# Mutating a minibinder against a bacterial MmcQ/YjbR family DNA-binding protein

The target, an MmcQ/YjbR family protein: MGPDDVRILALMLPEAVAGAHSGNPDFRVGGRVFATLWVEEARVVLRLAPADQAALCEAEPDLFAPLDGAWGRRGWTNLDLDLCPEETLRAALLGAWRTTAPAELRAAYADLG

The starting minibinder, 86 residues long: RRFFFFFESAEDIRDWLARVLRMFREYLREAARADDDDDDAFLFYQSFEFLRRRLRYLRTRALFMGDDGGIVAKLDRLMDRLDRVA

Structure prediction before any mutation:
Amino acid sequence: MGPDDVRILALMLPEAVAGAHSGNPDFRVGGRVFATLWVEEARVVLRLAPADQAALCEAEPDLFAPLDGAWGRRGWTNLDLDLCPEETLRAALLGAWRTTAPAELRAAYADLG
Amino acid sequence: RRFFFFFESAEDIRDWLARVLRMFREYLREAARADDDDDDAFLFYQSFEFLRRRLRYLRTRALFMGDDGGIVAKLDRLMDRLDRVA
């Protein structure tokens, strides 16, 4: 998958908006960041619940890895786009959105996937 | 397939260094104000790690190109400054 696929799939999620920090794209819901995009490195960083992070990193260690240090322990997770299937990217972005979205919005879209 | 940056001239490296220095100054200002749970602290830490990786890549390229302009020494000083901030 590529950077444009990340933009399309992230912005399809309810109330997701595009942002940027120091020229690097990010994606937000409820004013909070759920994903950052590192175009030059073919990499996405996802805000995941620590249990979801552990499951993904165990299941697909070639695609998912925690960030180093405290950010990784809080659930921030690298995803390598080069070999990432679309289905995997969709599910990961949805998981990050659900971790980050306000409770009311999350409840309104509980059947997204 | 990964995207790699190839610098074609010393001017390209100088332009990239100017961008890196601007990002580094922004990081210093925000690090003084952010707490550990703030999204801004996370975003600036990610930018800092990205800069570190880019500096290592630039250093490798400068060595390959013969480093006629002392670019390796400039990059080493900048990396030392980044390490002292972290």
């Amino acid at each position: 998958m590529g950077p444009d696929d990340v933009r399309i799939l992230a912005l399809m999620l309810p109330e997701a908006v595009a942002g940027a920090h120091s020229g690097n794209p990010d994606f937000r819901v409820g004013g909070r960041v759920f994903a950052t995009l590192w175009v030059e490195e073919a990499r996405v960083v996802l805000r995941l619940a620590p249990a979801d992070q552990a499951a993904l990193c165990e299941a697909e260690p070639d695609l998912f890895a925690p960030l180093d240090g405290a950010w990784g322990r809080r659930g921030w997770t690298n995803l390598d786009l080069d070999l990432c299937p679309e289905e995997t990217l969709r599910a990961a972005l949805l998981g990050a959105w659900r971790t980050t979205a306000p409770a009311e919005l999350r409840a309104a879209y509980a059947d997204l996937g | 397939r990964r995207f790699f940056f190839f610098f074609e001239s010393a001017e390209d490296i100088r332009d990239w260094l100017a961008r890196v220095l601007r990002m580094f100054r922004e990081y210093l200002r925000e690090a003084a104000r952010a707490d550990d749970d703030d999204d801004d602290a996370f975003l600036f830490y990610q930018s800092f790690e990205f800069l570190r990786r880019r500096l290592r890549y630039l250093r490798t390229r400068a060595l390959f190109m013969g480093d006629d302009g002392g670019i390796v020494a400039k990059l080493d000083r900048l990396m030392d400054r980044l390490d002292r901030v972290a």

The site lies mostly on the target's strands. Val33, Trp38, Val45, Leu67, Trp71 and Trp76 offer nonpolar surface, with His21 nearby. The binder lays its second helix across them, meeting the target's basic Arg32, Arg47 and Arg74 near the start of that helix and its acidic Glu40 and Glu41 farther along.

Nothing here has been assayed: structures and effects on binding are all predictions. Each mutant of the binder is compared with the working design, the best one so far.

## The second helix and the loops

The first mutant has glutamine in place of Leu43, which rests against the target's His21 and Val33. Computed binding goes down. No reliable pose emerges, but a polar amide is probably a poor substitute for leucine beside a valine.

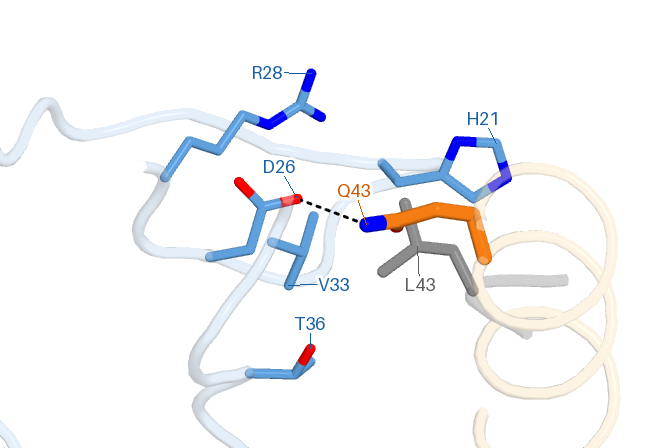
Glutamine (orange) in place of Leu43 (gray), with target residues in blue, including His21 and Val33. These views use one predicted model apiece and draw its polar contacts as dashes; the description keeps to bonds found in a majority of the models.

Next come arginine in place of Phe50 and alanine in place of Arg53. The phenylalanine touches target Trp38, Glu40 and Glu41, and Arg53 forms a salt bridge with Glu41. The pair ranks about the same and is not kept. The pose shifts: Arg50 lies against target Trp38 and hydrogen-bonds to Asn24 and the Leu37 backbone, while Ala53 has no lasting contact. New hydrogen bonds may offset lost salt bridges.

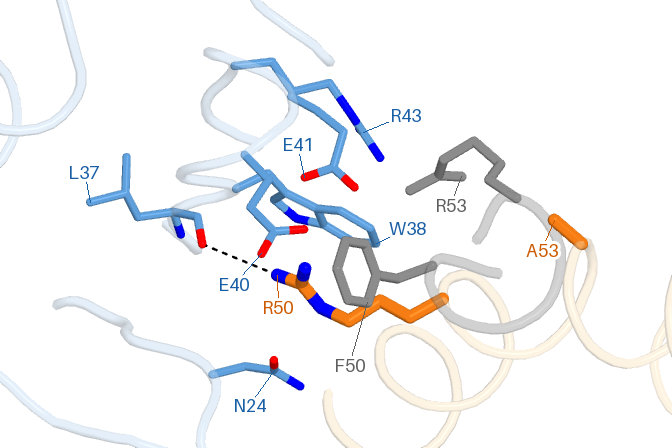
Arginine in place of Phe50 and alanine in place of Arg53, with target Asn24, Trp38, Glu40 and Glu41.

Lysine in place of Gln46 alters a side chain lying against target Trp38 and Leu67. The result is a poorer predicted binder, with an uncertain placement. A full charge may be costly beside these nonpolar residues.

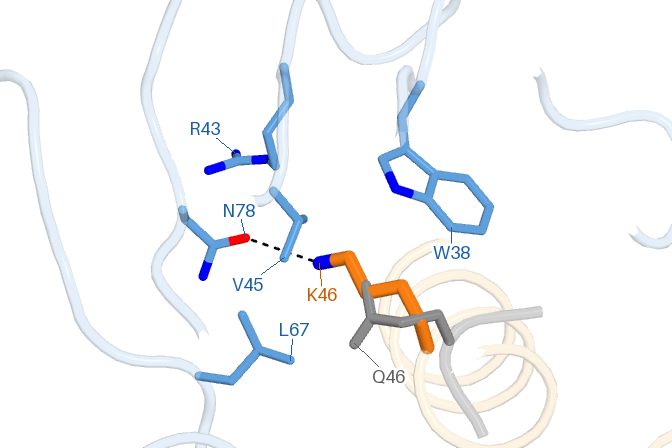
Lysine in place of Gln46, with target Trp38, Arg43 and Leu67.

Glutamate in place of Asp38 lengthens an acid that only grazes target Trp71, early in the second helix. This is predicted to boost binding and joins the working design. The extra methylene seems to supply reach, since Glu38 now leans on Trp71 and forms a salt bridge with target Arg74. The binder's Glu30 and Ser47 also pick up contacts with target His21.

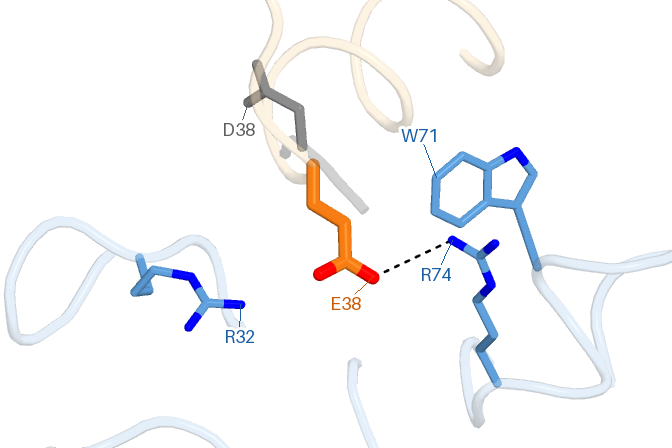
Glutamate in place of Asp38, with target Arg32, Trp71 and Arg74.

In the N-terminal loop, arginine goes in place of Phe5, which has no regular partner on the target. The ranking hardly moves, and phenylalanine stays. The arginine finds no partner either, although binder Leu43 slips away from target Val33.

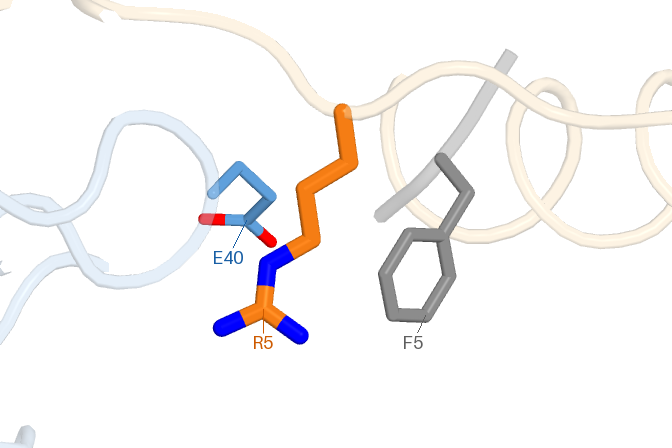
Arginine in place of Phe5, with target Glu40.

Tyrosine in place of Phe50 adds a hydroxyl to the ring that meets target Trp38, Glu40 and Glu41. Computed binding is essentially unchanged, so the mutation is not adopted. Tyr50 still touches Trp38 and Glu41 and hydrogen-bonds to Glu40, a bond that may only repay the cost of displacing water.

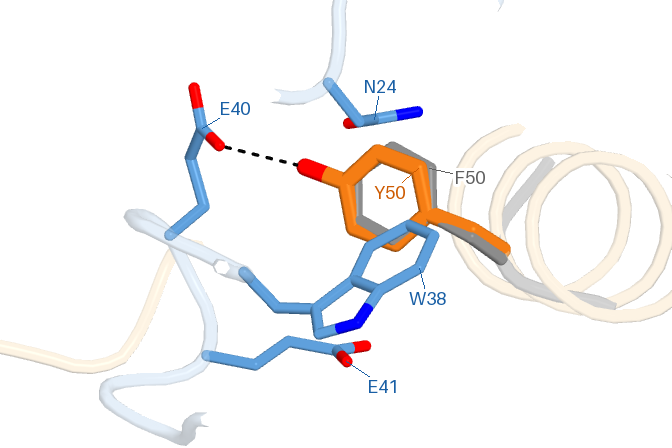
Tyrosine in place of Phe50, with target Asn24, Trp38, Glu40 and Glu41.

The loop before the second helix receives threonine in place of Asp35, a residue without persistent target contact. The mutant ranks better and is carried forward. Thr35 is equally unengaged and binder Leu43 loses touch with target Val33, so the contacts do not explain the gain.

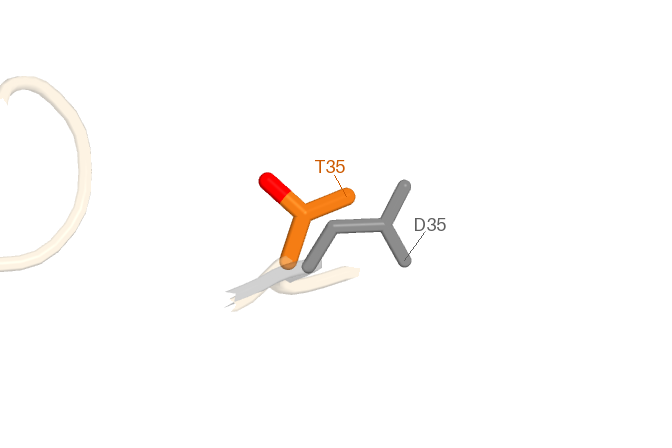
Threonine in place of Asp35, with no target residue near enough to draw.

Isoleucine in place of Phe42 comes together with tryptophan in place of Gln46. Phe42 nestles among target Val45, Leu67, Trp71 and Trp76, while Gln46 touches target Trp38. Computed binding goes down sharply, and no dependable pose is found. Isoleucine may fill the ring's space poorly, or tryptophan may crowd the interface; the effects cannot be separated.

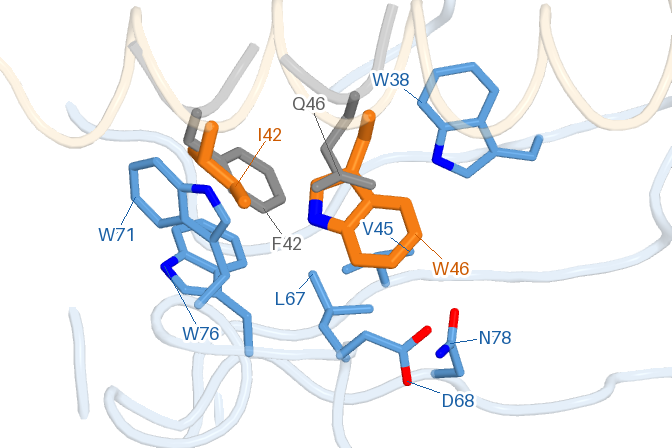
Isoleucine in place of Phe42 and tryptophan in place of Gln46, with target Trp38, Val45, Leu67, Trp71 and Trp76.

Arginine in place of Phe5 returns, now alongside Thr35, with the phenylalanine still making no consistent contact. This time the mutant is inferior by the score. Arg5 stays unengaged, binder Glu30 gains a hydrogen bond to target Ser22, and binder Phe50 leaves target Glu40. None of this clearly accounts for the drop.

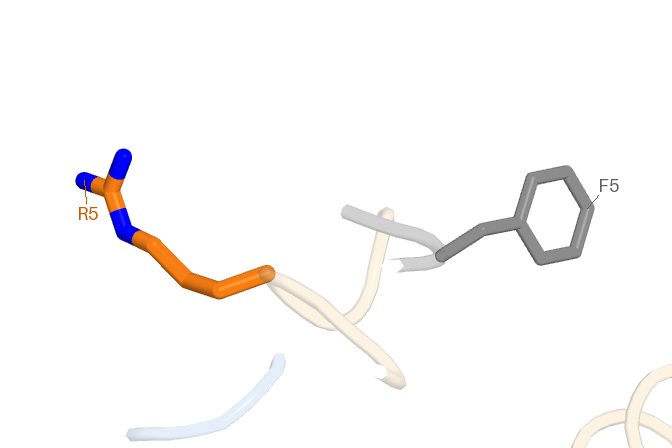
Arginine in place of Phe5, with the old binder laid onto the new pose and no target residue close enough to show.

## Where both helices face the target's His21 to Asn24 stretch and acidic patch

Threonine in place of Ser47 adds a methyl group to a side chain that hydrogen-bonds to target His21. It is predicted to diminish binding. The bond disappears, and Thr47 merely brushes target His21, Ser22, Asn24 and Trp38. Branching may keep the hydroxyl from lining up with the histidine.

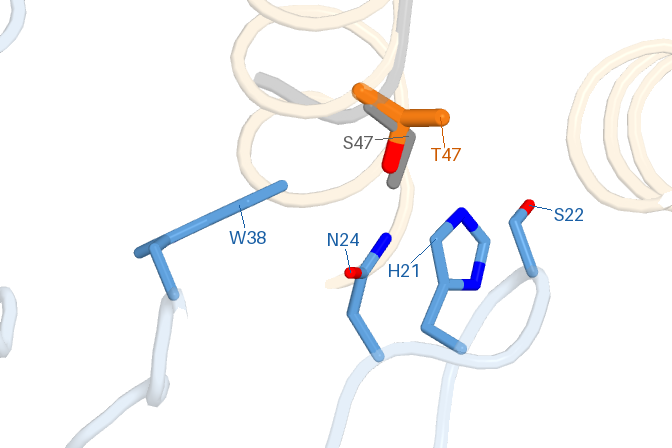
Threonine in place of Ser47, with target His21, Ser22, Asn24 and Trp38.

Another mutant puts methionine in place of Phe50, whose ring currently contacts target Asn24, Trp38, Glu40 and Glu41. It ranks far worse and cannot be placed with confidence. Tyrosine is tolerated here, as is arginine when paired with Ala53, which suggests that the target's Trp38 prefers a flat group to a flexible thioether.

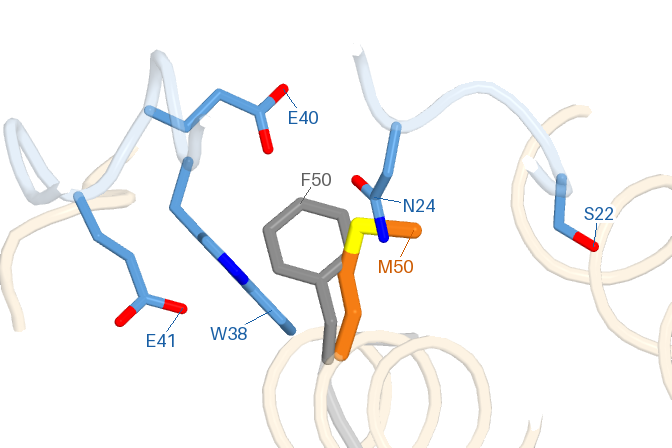
Methionine in place of Phe50, with target Asn24, Trp38, Glu40 and Glu41.

The first helix takes arginine in place of Glu11 and tyrosine in place of Trp16. Glu11 has no settled contact, whereas Trp16 lies against target Glu40. Computed binding goes up, and both mutations are kept. Tyr16 retains that contact and Arg11 makes none; elsewhere, binder Glu30, Leu43 and Arg54 gain contacts with target Ser22, Val33 and Glu41, respectively. A more positive helix may suit the acidic patch, or a smaller ring may fit more easily, but neither mutation can be credited alone.

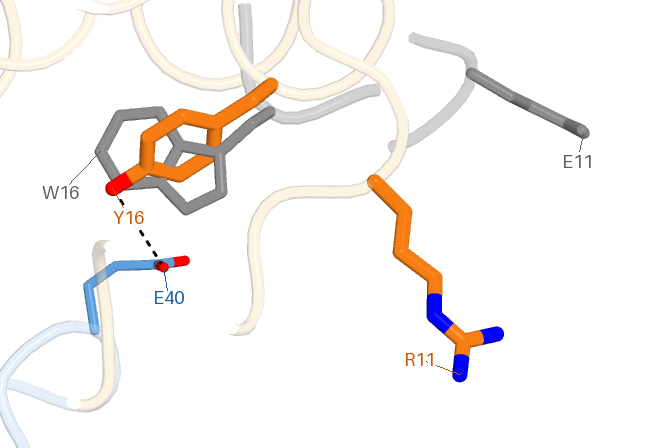
Tyrosine in place of Trp16 and arginine in place of Glu11, with target Glu40.

On this new background, threonine again goes in place of Ser47, still hydrogen-bonded to target His21. Once more it gives a poorer predicted binder. Thr47 settles against target Ser22 without the histidine bond, reinforcing the idea that this bond matters.

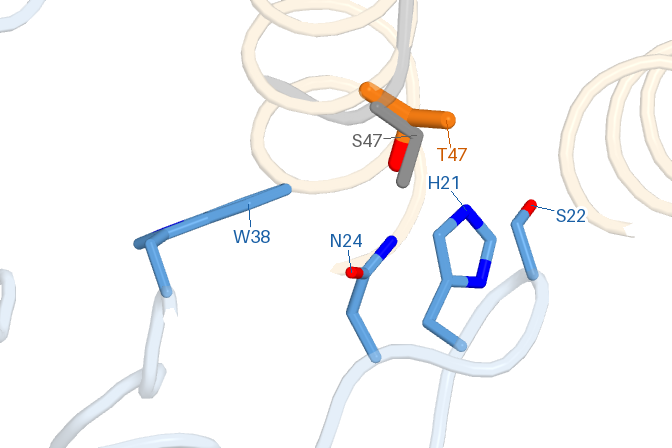
Threonine in place of Ser47, beside target His21, Ser22, Asn24 and Trp38.

Phenylalanine in place of Ser47 exchanges the same partner of target His21 for an aromatic ring. The mutant is far inferior by the score. Phe47 touches target Ser22, the hydrogen bond is gone, and binder Met23 and Tyr27 lose their contacts with target Gly23 and Ser22. Bulk here probably pushes the first helix off that target loop.

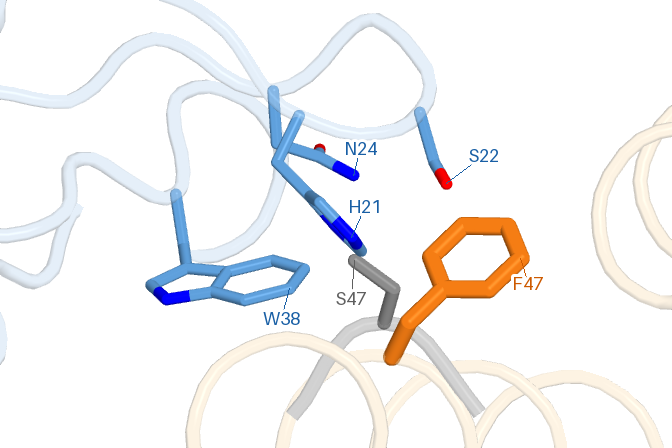
Phenylalanine in place of Ser47, with target His21, Ser22, Asn24 and Trp38.

Lysine in place of Met23 changes a first-helix residue that touches only target Gly23. This is a better predicted binder and becomes the working design. Lys23 runs along target Ser22 and Gly23, hydrogen-bonds to Asn24 and forms a salt bridge with Glu40. Its hydrocarbon stem likely does the methionine's job while its charged tip finds complementary partners.

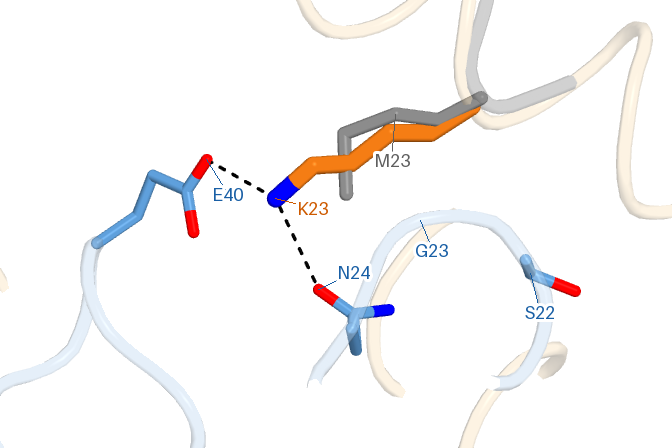
Lysine in place of Met23, with target Ser22, Gly23, Asn24 and Glu40.

Isoleucine in place of Phe3 is paired with tryptophan in place of Arg53. Phe3 has no stable contact; Arg53 forms a salt bridge with target Glu41, close to the like charge of target Arg43. The pair is predicted to diminish binding greatly. Neither new residue engages the target, and binder Ser47 loses its bond to target His21. The missing salt bridge is a plausible cause, but Ala53 is tolerated alongside Arg50, so tryptophan's bulk or the loop mutation may also matter.

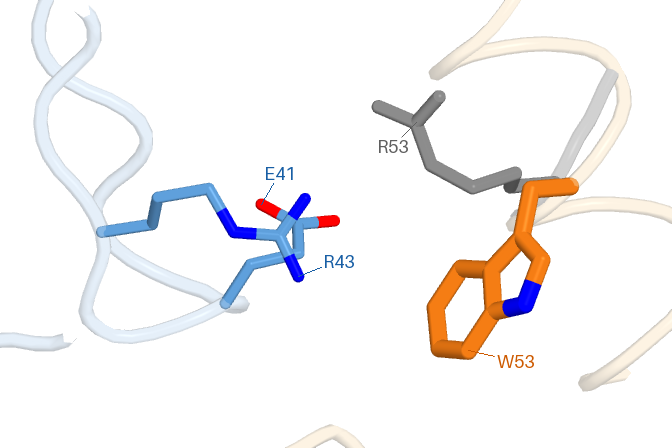
Tryptophan in place of Arg53, with target Glu41 and Arg43.

Tyrosine in place of Phe4 accompanies proline in place of Leu43. The loop phenylalanine has no fixed partner, and the leucine contacts target His21 and Val33. The mutant ranks much worse, with no trustworthy pose. Proline is the likelier culprit because it lacks the amide hydrogen a helix uses, though it is not tested alone.

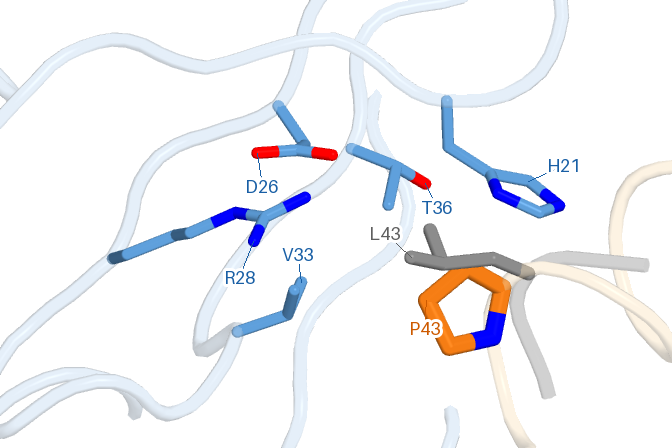
Proline in place of Leu43, with target His21, Val33 and Thr36.

Phenylalanine in place of Tyr27 removes the hydroxyl from a first-helix ring resting on target Ser22. The mutant is superior by the score and is kept. Phe27 only skims Ser22, and binder Leu43 and Phe44 lose contact with target Val33 and His21, respectively. These changes leave the improvement unexplained.

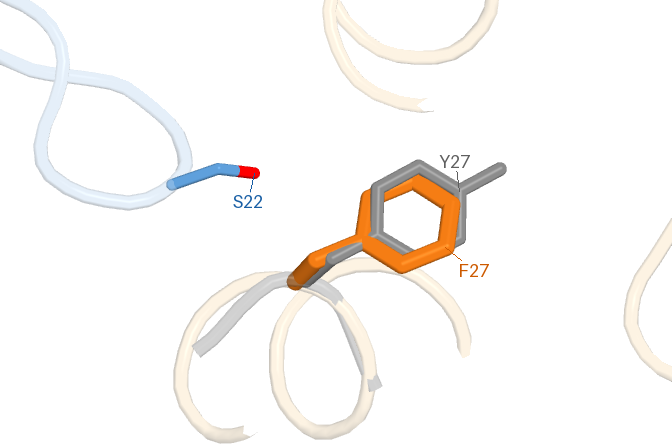
Phenylalanine in place of Tyr27, with target Ser22.

## The whole interface

The best design carries Arg11, Tyr16, Lys23, Phe27, Thr35 and Glu38. It ranks far better than the start, and its interface is predicted with confidence.

Its sequence: RRFFFFFESARDIRDYLARVLRKFREFLREAARATDDEDDAFLFYQSFEFLRRRLRYLRTRALFMGDDGGIVAKLDRLMDRLDRVA

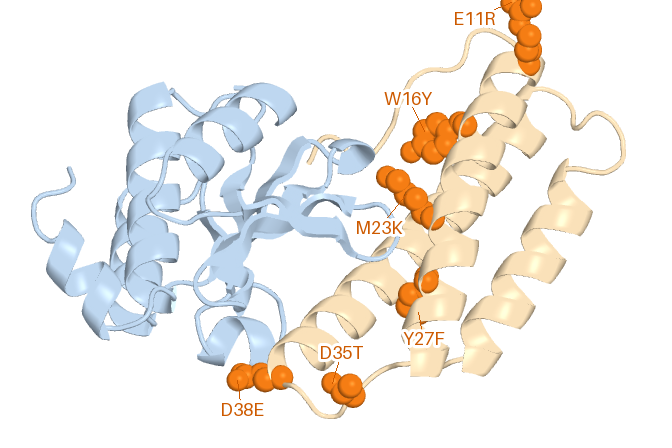
The final complex, with the target pale blue, the binder pale orange and side chains that differ from the start as orange spheres.

The predictions favor a helix with a largely nonpolar center and complementary charges on either side. In the center, binder Phe42 sits among target Val45, Leu67, Trp71 and Trp76, and binder Leu43 meets target His21. Neutral Gln46 and a flat side chain at binder position 50, phenylalanine or tyrosine, cover target Trp38. Binder position 47 favors a small serine that can hydrogen-bond to target His21, which binder Glu30 also engages.

On the flanks, the binder's acidic Glu38 and Asp39 pair with the target's cluster of Arg32, Arg47 and Arg74, while its basic Lys23, Arg53 and Arg54 answer target Glu40 and Glu41.

The predictions disfavor glutamine at binder position 43, lysine at 46, branching or bulk at 47 and methionine at 50. Isoleucine at 42, proline at 43 and tryptophan at 46 or 53 also look worth avoiding, though each appears only alongside another mutation.